Substitutions in a minibinder against a DUF2808 protein

The surface this binder covers, on a bacterial DUF2808 domain-containing protein, is a set of beta strands and their flanking loops, where aromatic side chains lie among polar and charged ones. The binder has 63 residues and meets it mainly through three helices. All structures and binding effects here are inferred by computation, not measured.

Target sequence: MFKIAKKFTFNLKILRFFLIPTILVSTPFFNYIQEAKAGLEFQWNQNSSFRKLKWFQKENKRKYRNTIYFFFRPSDRKTDILKINLAIPKTFKSTLNNEKISFCKVRIGGFESRTKCLEDIPADFEIKTDESGLRSLDIYPYSPIPSNKDSYAIVFKIFNPKRSGLYQFHSFVQPKGKSFSSYLGSWTIVID

Starting binder sequence: GKIYVSKDVDASVASLAEAVRKSGATQEEADDIAKEAKENRKGFRAFLIFFRMNYGYEIVYEN

The two are predicted to dock like this:
Amino acid sequence: MFKIAKKFTFNLKILRFFLIPTILVSTPFFNYIQEAKAGLEFQWNQNSSFRKLKWFQKENKRKYRNTIYFFFRPSDRKTDILKINLAIPKTFKSTLNNEKISFCKVRIGGFESRTKCLEDIPADFEIKTDESGLRSLDIYPYSPIPSNKDSYAIVFKIFNPKRSGLYQFHSFVQPKGKSFSSYLGSWTIVID
Amino acid sequence: GKIYVSKDVDASVASLAEAVRKSGATQEEADDIAKEAKENRKGFRAFLIFFRMNYGYEIVYEN
Repeated sequence: MFKIAKKFTFNLKILRFFLIPTILVSTPFFNYIQEAKAGLEFQWNQNSSFRKLKWFQKENKRKYRNTIYFFFRPSDRKTDILKINLAIPKTFKSTLNNEKISFCKVRIGGFESRTKCLEDIPADFEIKTDESGLRSLDIYPYSPIPSNKDSYAIVFKIFNPKRSGLYQFHSFVQPKGKSFSSYLGSWTIVID
Repeated sequence: GKIYVSKDVDASVASLAEAVRKSGATQEEADDIAKEAKENRKGFRAFLIFFRMNYGYEIVYEN
């Protein structure tokens, strides 16, 4: 990231001397990848997308108070779940703490009903931040989340970030009977 | 630890599988994760973030 900013600085100097090659290089390099040097970006010629998980939010406006539901539907899981890990994008600057996060059995809203927590699920929540500011959330339910017909949700009650955009959260779960976590899928939240 | 990523899909997925194994998974679990990552390249990318965040891994990109 910073090397690219240096490159843009050098490009600005070059622009001053050569007048053109356009300095719109401030554009999209930085936003959604880790790492562009990282510029391989998985150049495997595979056009896969992240596995998409269902979500809902009450308010999409930047800086406004919002409630975000990150759904785990019956179709999203094959086993009971022992632990959930959520990767939080660095650009999602909203303040998070344990009081703003809950986990619930949820009714997913539709045309005739609203999304609503039906039952809070007892769990421990741990937020980690790395040296670059990237955050993750671990959720340790006191009992395994069953692989039944119920839907569950991580619930954020937060103020939306200041910047409009797409915010992509990745979910990992430890299935019952396994000693390690697996990638479950991702939510892409839109803040306007 | 380090995970090496390149245009060589099999080598990249093998590097991920080794990280999975060294982090406490069984060999069978690591093999299953590698198989899924080979079939879902975006899931492979998500795993790189996971290892960076939860195990302090460095992701090393190669030619």

Each variant is compared with the parent sequence, the best design so far, and a substitution is carried forward only if it improves on that parent.

The predicted effect of p.Glu62Asp on affinity is negligible. Neither acid makes steady contact with the target from this binder loop. The binder's modelled placement shifts, but to no advantage, and Glu62 stays.

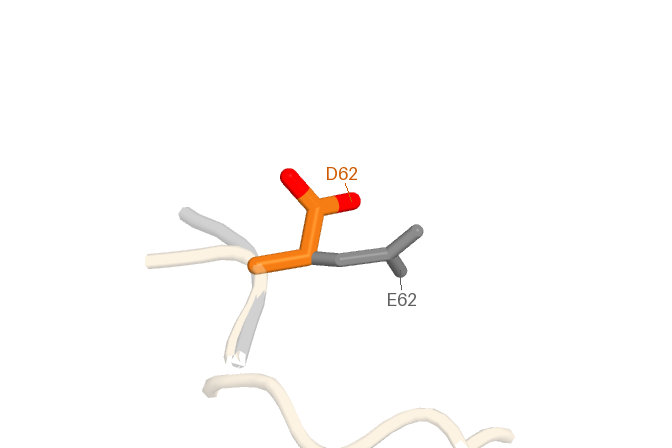
Binder p.Glu62Asp, with the old binder overlaid on the new pose; close-ups show old side chains in gray, new ones in orange and target residues in blue, though none is near enough here. In every panel, a dashed line is a polar contact in that particular model; the discussion ignores those that don't recur across predictions.

The binding prediction for p.Ile49Val is essentially no change. In helix 3, Ile49 only grazes target Ala87, Leu134 and His170, and the shorter valine grazes just Ala87. There is probably little packing to lose, and the parent sequence stands.

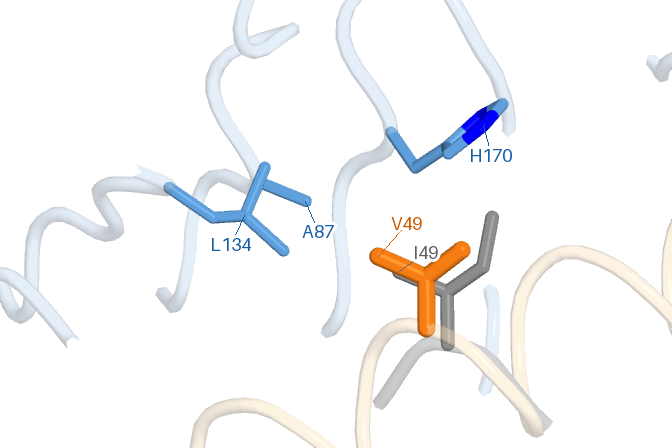
Binder p.Ile49Val beside target Ala87, Leu134 and His170.

The p.Phe47Tyr variant is predicted to bind far better. Phe47, in helix 3, rests against target Phe172, Ser182 and Tyr183. Tyrosine keeps that packing and adds a hydrogen bond to the Tyr183 backbone, while binder Asn40 gains one to the backbone of target Ser49. The added hydroxyl plausibly anchors a ring that already fits. This variant becomes the parent sequence.

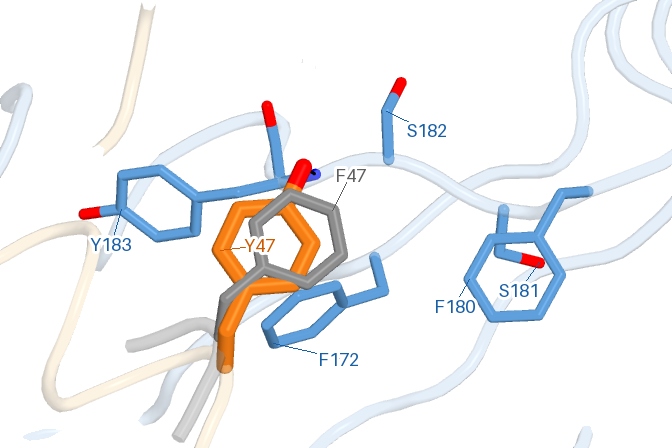
Binder p.Phe47Tyr with target Phe172, Ser182, Tyr183 and their neighbours.

Following p.Phe50Ile, modelled binding is sharply reduced. The binder's helix 3 ring reaches target Asn85, Phe172, Phe180 and Ser181, whereas isoleucine retains only Phe172. Binder Asn54 also switches its hydrogen bonds from target Asn85 and Lys128 to Ser136 and Asp138. A shorter, branched side chain apparently cannot span strands and loop as the flat ring does, so Phe50 stays.

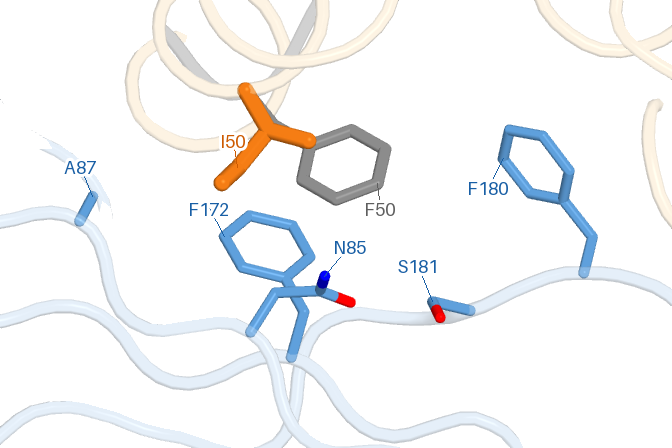
Binder p.Phe50Ile among target Asn85, Ala87, Phe172, Phe180 and Ser181.

With p.Phe51Met, binding rises, according to the model. Both side chains lie against target Phe180 from helix 3, so the contacts alone do not explain the gain. Flexible methionine may settle against that ring more comfortably than a rigid phenylalanine. Met51 joins Tyr47 in the parent sequence.

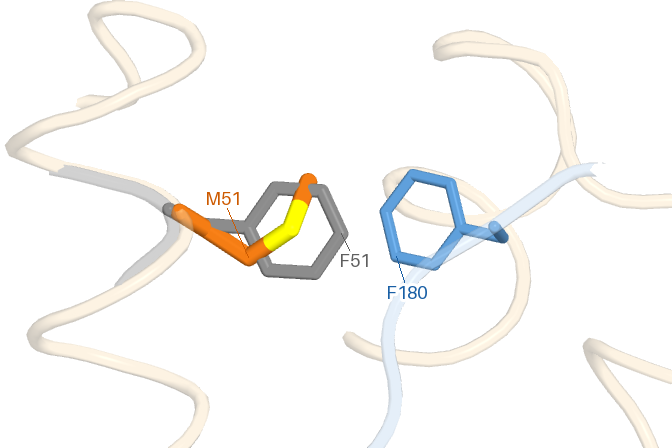
Binder p.Phe51Met beside target Phe180.

Following p.Gly43Val, the binder is expected to hold the target more strongly. Glycine, early in helix 3, scarcely reaches target Tyr183, but valine packs against it. Binder Asn40 gains contact with target Ser48, while binder Val5, Lys7 and Arg41 lose contacts with target Leu40, Gln43 and Glu41, respectively. Covering the tyrosine with a nonpolar side chain may outweigh those losses. Val43 is carried forward.

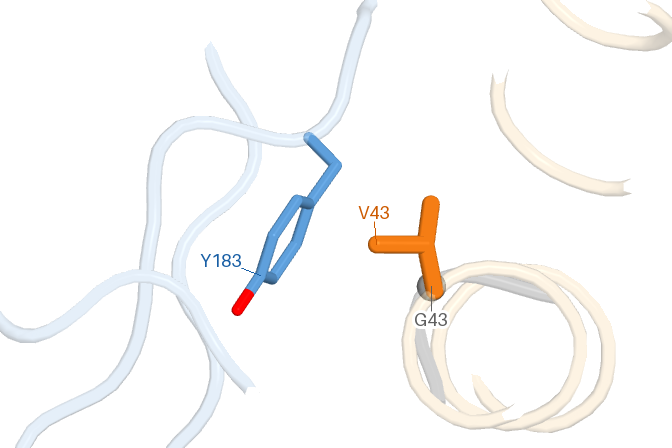
Binder p.Gly43Val beside target Tyr183.

No appreciable effect on affinity is expected from p.Arg41Lys. At the start of helix 3, Arg41 leans on target Trp44 and hydrogen bonds through its own backbone to target Ser48. Lysine loses that bond but keeps the tryptophan contact, which may be enough. The parent keeps Arg41.

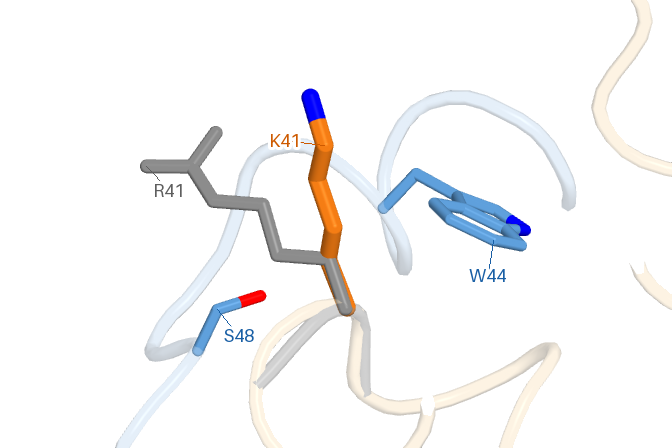
Binder p.Arg41Lys near target Trp44 and Ser48, with the old binder overlaid on the new pose.

The computed call for p.Ala25Arg is a large loss of binding. This loop alanine sits against target Phe180. Arginine preserves the contact and adds a hydrogen bond to the backbone of target Ser181. However, binder Glu29, while gaining a salt bridge to target Lys178, loses its packing on Lys178 and Ser179 and its bond to the Ser179 backbone. The bulky arginine seems to disturb the fit around this target loop, and Ala25 stays.

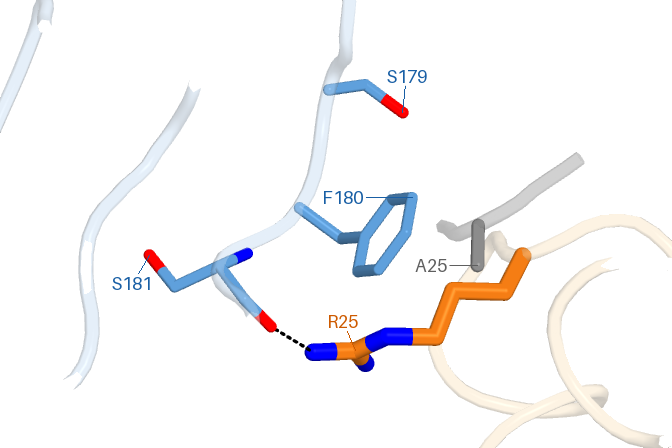
Binder p.Ala25Arg with target Ser179, Phe180 and Ser181.

The p.Met53Ala variant is predicted to bind much like its parent. From helix 3, methionine lies across target Asp130, Leu134, Arg135 and Ser136, while alanine only brushes Lys128, Leu134 and Ser136. Binder Ala46 also loses contact with target His170. Met53 is retained, but its extensive contacts apparently contribute little net benefit.

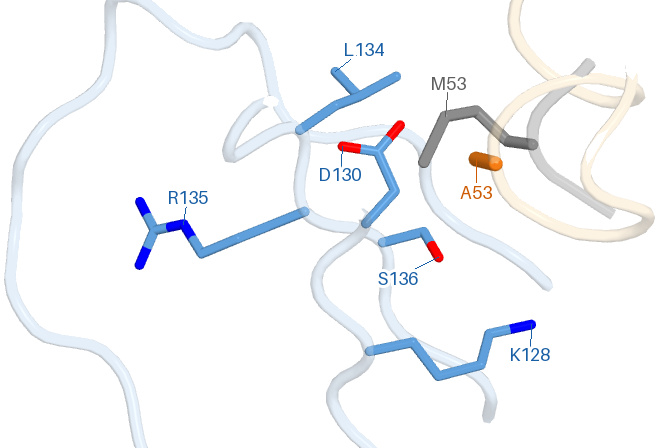
Binder p.Met53Ala facing target Lys128, Asp130, Leu134, Arg135 and Ser136.

After p.Tyr61Arg, computed binding is essentially unaltered. This position in the binder's second strand has no lasting target contact with either side chain, so the new charge presumably finds no partner. The parent is unchanged.

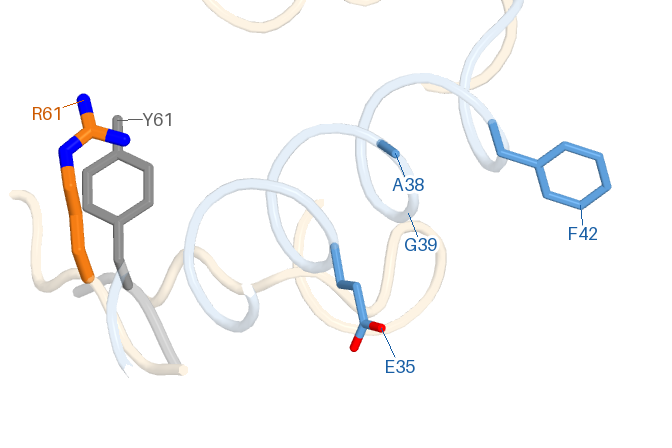
Binder p.Tyr61Arg with target Glu35, Ala38, Gly39 and Phe42.

With p.Tyr55Phe, binding holds steady in the model. Either ring meets target Phe180 from helix 3, suggesting that the hydroxyl is dispensable here, in contrast to position 47. Tyr55 remains.

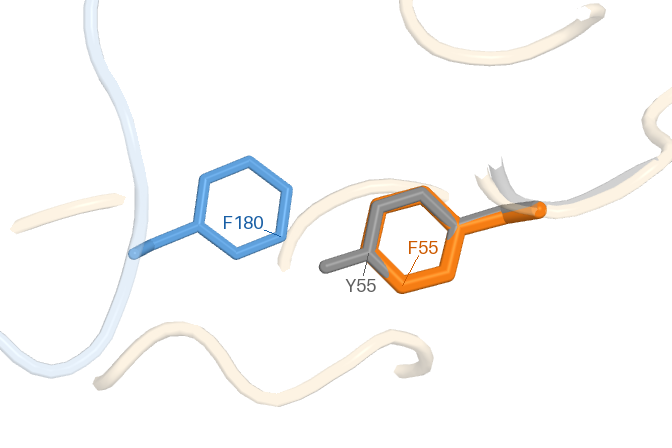
Binder p.Tyr55Phe beside target Phe180, with the old binder overlaid on the new pose.

Following p.Arg41Pro, the binder is predicted to bind about as strongly as before. Proline touches target Trp44, Asn45 and Ser48 but lacks arginine's backbone bond to Ser48. The backbone of binder Glu39 gains a hydrogen bond to target Asn45, and that of binder Ala37 loses one to Trp44. These changes may offset each other, and helix starts often tolerate proline. It is not carried forward.

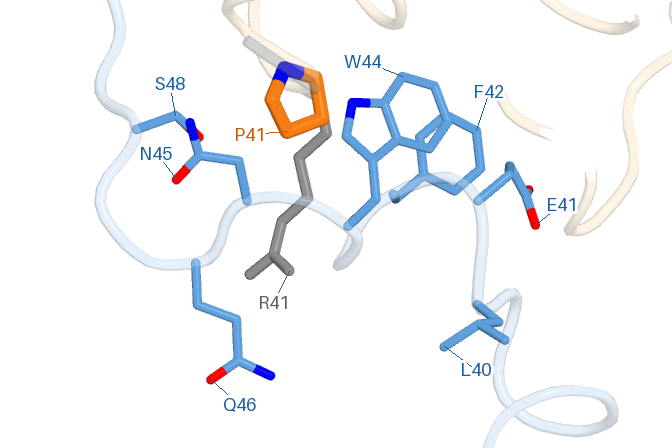
Binder p.Arg41Pro with target Trp44, Asn45, Ser48 and nearby residues.

The expected effect of p.Arg41Glu on affinity is close to none. Glutamate preserves both the packing on target Trp44 and the backbone bond to target Ser48. Arg41 stays, although the similar showing of lysine, proline and glutamate suggests that its charge matters little.

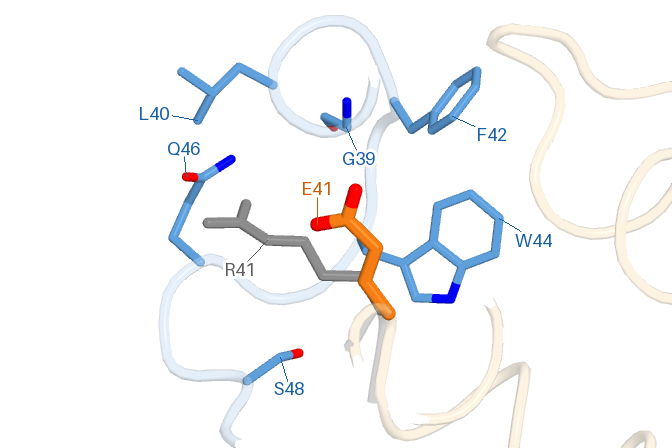
Binder p.Arg41Glu with target Phe42, Trp44, Ser48 and nearby residues.

The binding prediction for p.Val20Ile is no real change. Both residues contact target Phe180 from helix 1, while binder Ala46 loses its contact with target His170 in the variant. The extra carbon seems to be accommodated without benefit, so Val20 remains.

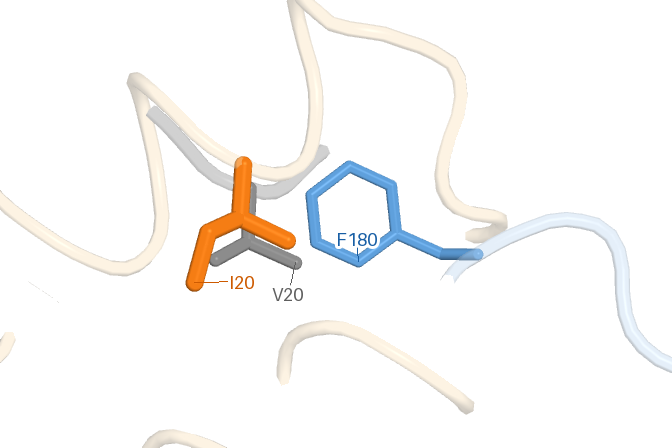
Binder p.Val20Ile beside target Phe180.

For the p.Lys38Ala variant, the modelled interface binds about equally well. Lys38, in helix 2, hydrogen bonds through its backbone to target Trp44, which alanine only skims. That bond appears dispensable, and the parent sequence stands.

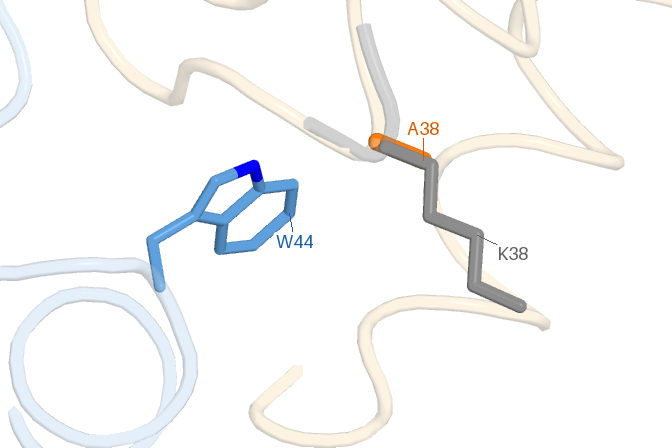
Binder p.Lys38Ala beside target Trp44.

Following p.Ala46Gln, predicted binding is largely unaltered. Alanine in helix 3 nestles against target His170, Phe172 and Tyr183, and glutamine trades Tyr183 for the target's Phe50. Binder Lys42 and Met53 lose packing on target Ser49 and Ser136, respectively, and binder Arg52 loses its hydrogen bond to target Ser132. The new contact may compensate, but Ala46 is kept.

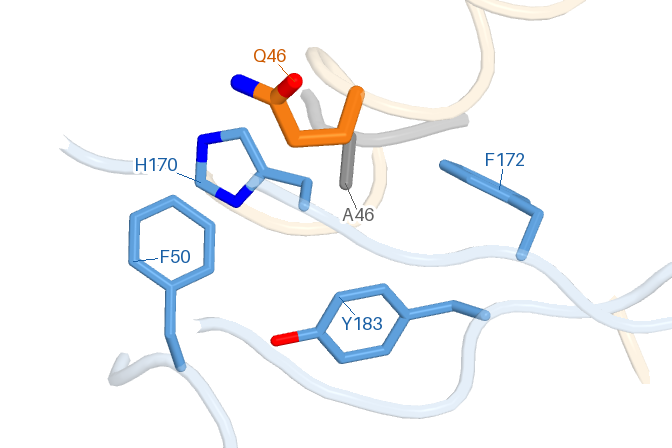
Binder p.Ala46Gln among target Phe50, His170, Phe172 and Tyr183.

With p.Glu36Asp, binding stays level, according to the model. The shorter acid in helix 2 still forms the salt bridge to target Arg51, which probably explains the tolerance, although binder Arg41 loses its backbone bond to target Ser48. Glu36 stays.

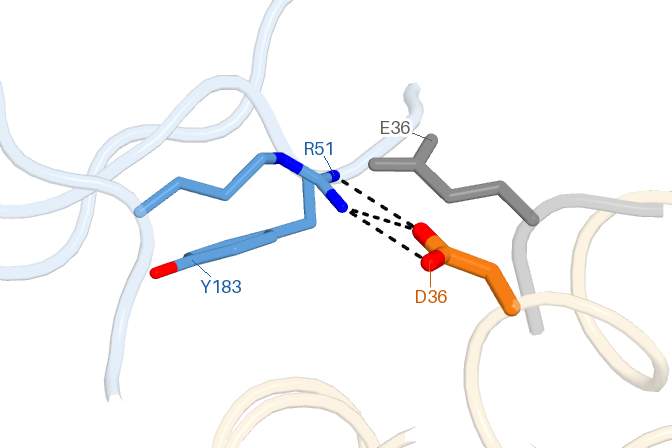
Binder p.Glu36Asp with target Arg51 and Tyr183.

After p.Tyr61Lys, the binder is expected to hold the target about as tightly as before. Like tyrosine and arginine, lysine makes no steady target contact from this strand position, and the parent is retained.

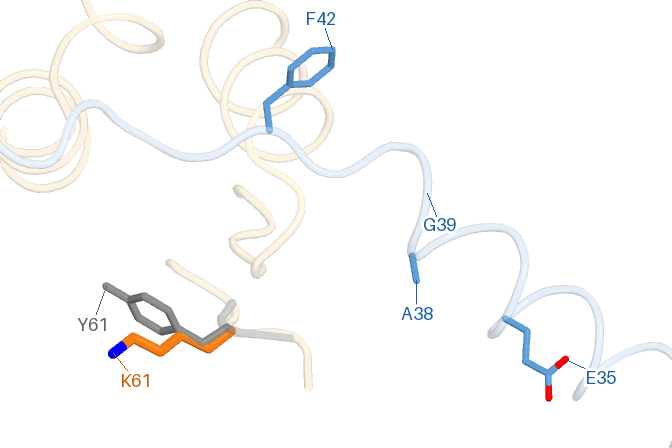
Binder p.Tyr61Lys with target Glu35, Ala38, Gly39 and Phe42.

The best design overall carries p.Gly43Val, p.Phe47Tyr and p.Phe51Met, all in helix 3. It is predicted to bind far better than the starting binder, and its interface is modelled with confidence.

Final binder sequence: GKIYVSKDVDASVASLAEAVRKSGATQEEADDIAKEAKENRKVFRAYLIFMRMNYGYEIVYEN

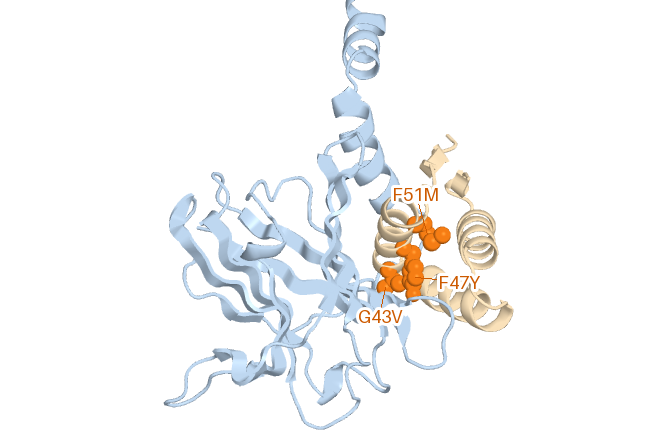
The whole final complex, with the target in pale blue, the binder in pale orange and side chains that differ from the start as orange spheres.

Against this target, the predictions favor a binder whose third helix fits closely against target Phe172, Phe180 and Tyr183. On the binder, that means nonpolar valine over glycine at 43, a tyrosine at 47 that both packs and bonds to the target backbone, a broad aromatic ring at 50, and methionine over phenylalanine at 51. Binder Val20, Ala25, Ile33 and Tyr55 complete a nonpolar setting for target Phe180. Binder Glu29 hydrogen bonds to target Ser179, and an acid of either length at binder position 36 pairs with target Arg51.

The substitutions tried at binder positions 20, 38, 41, 46, 49, 53, 55, 61 and 62 make little predicted difference, even where contacts change. The ones to avoid lie around the target's Phe180 loop: replacing the binder's Phe50 ring with a smaller, branched side chain, or putting a long, charged residue in place of its compact Ala25.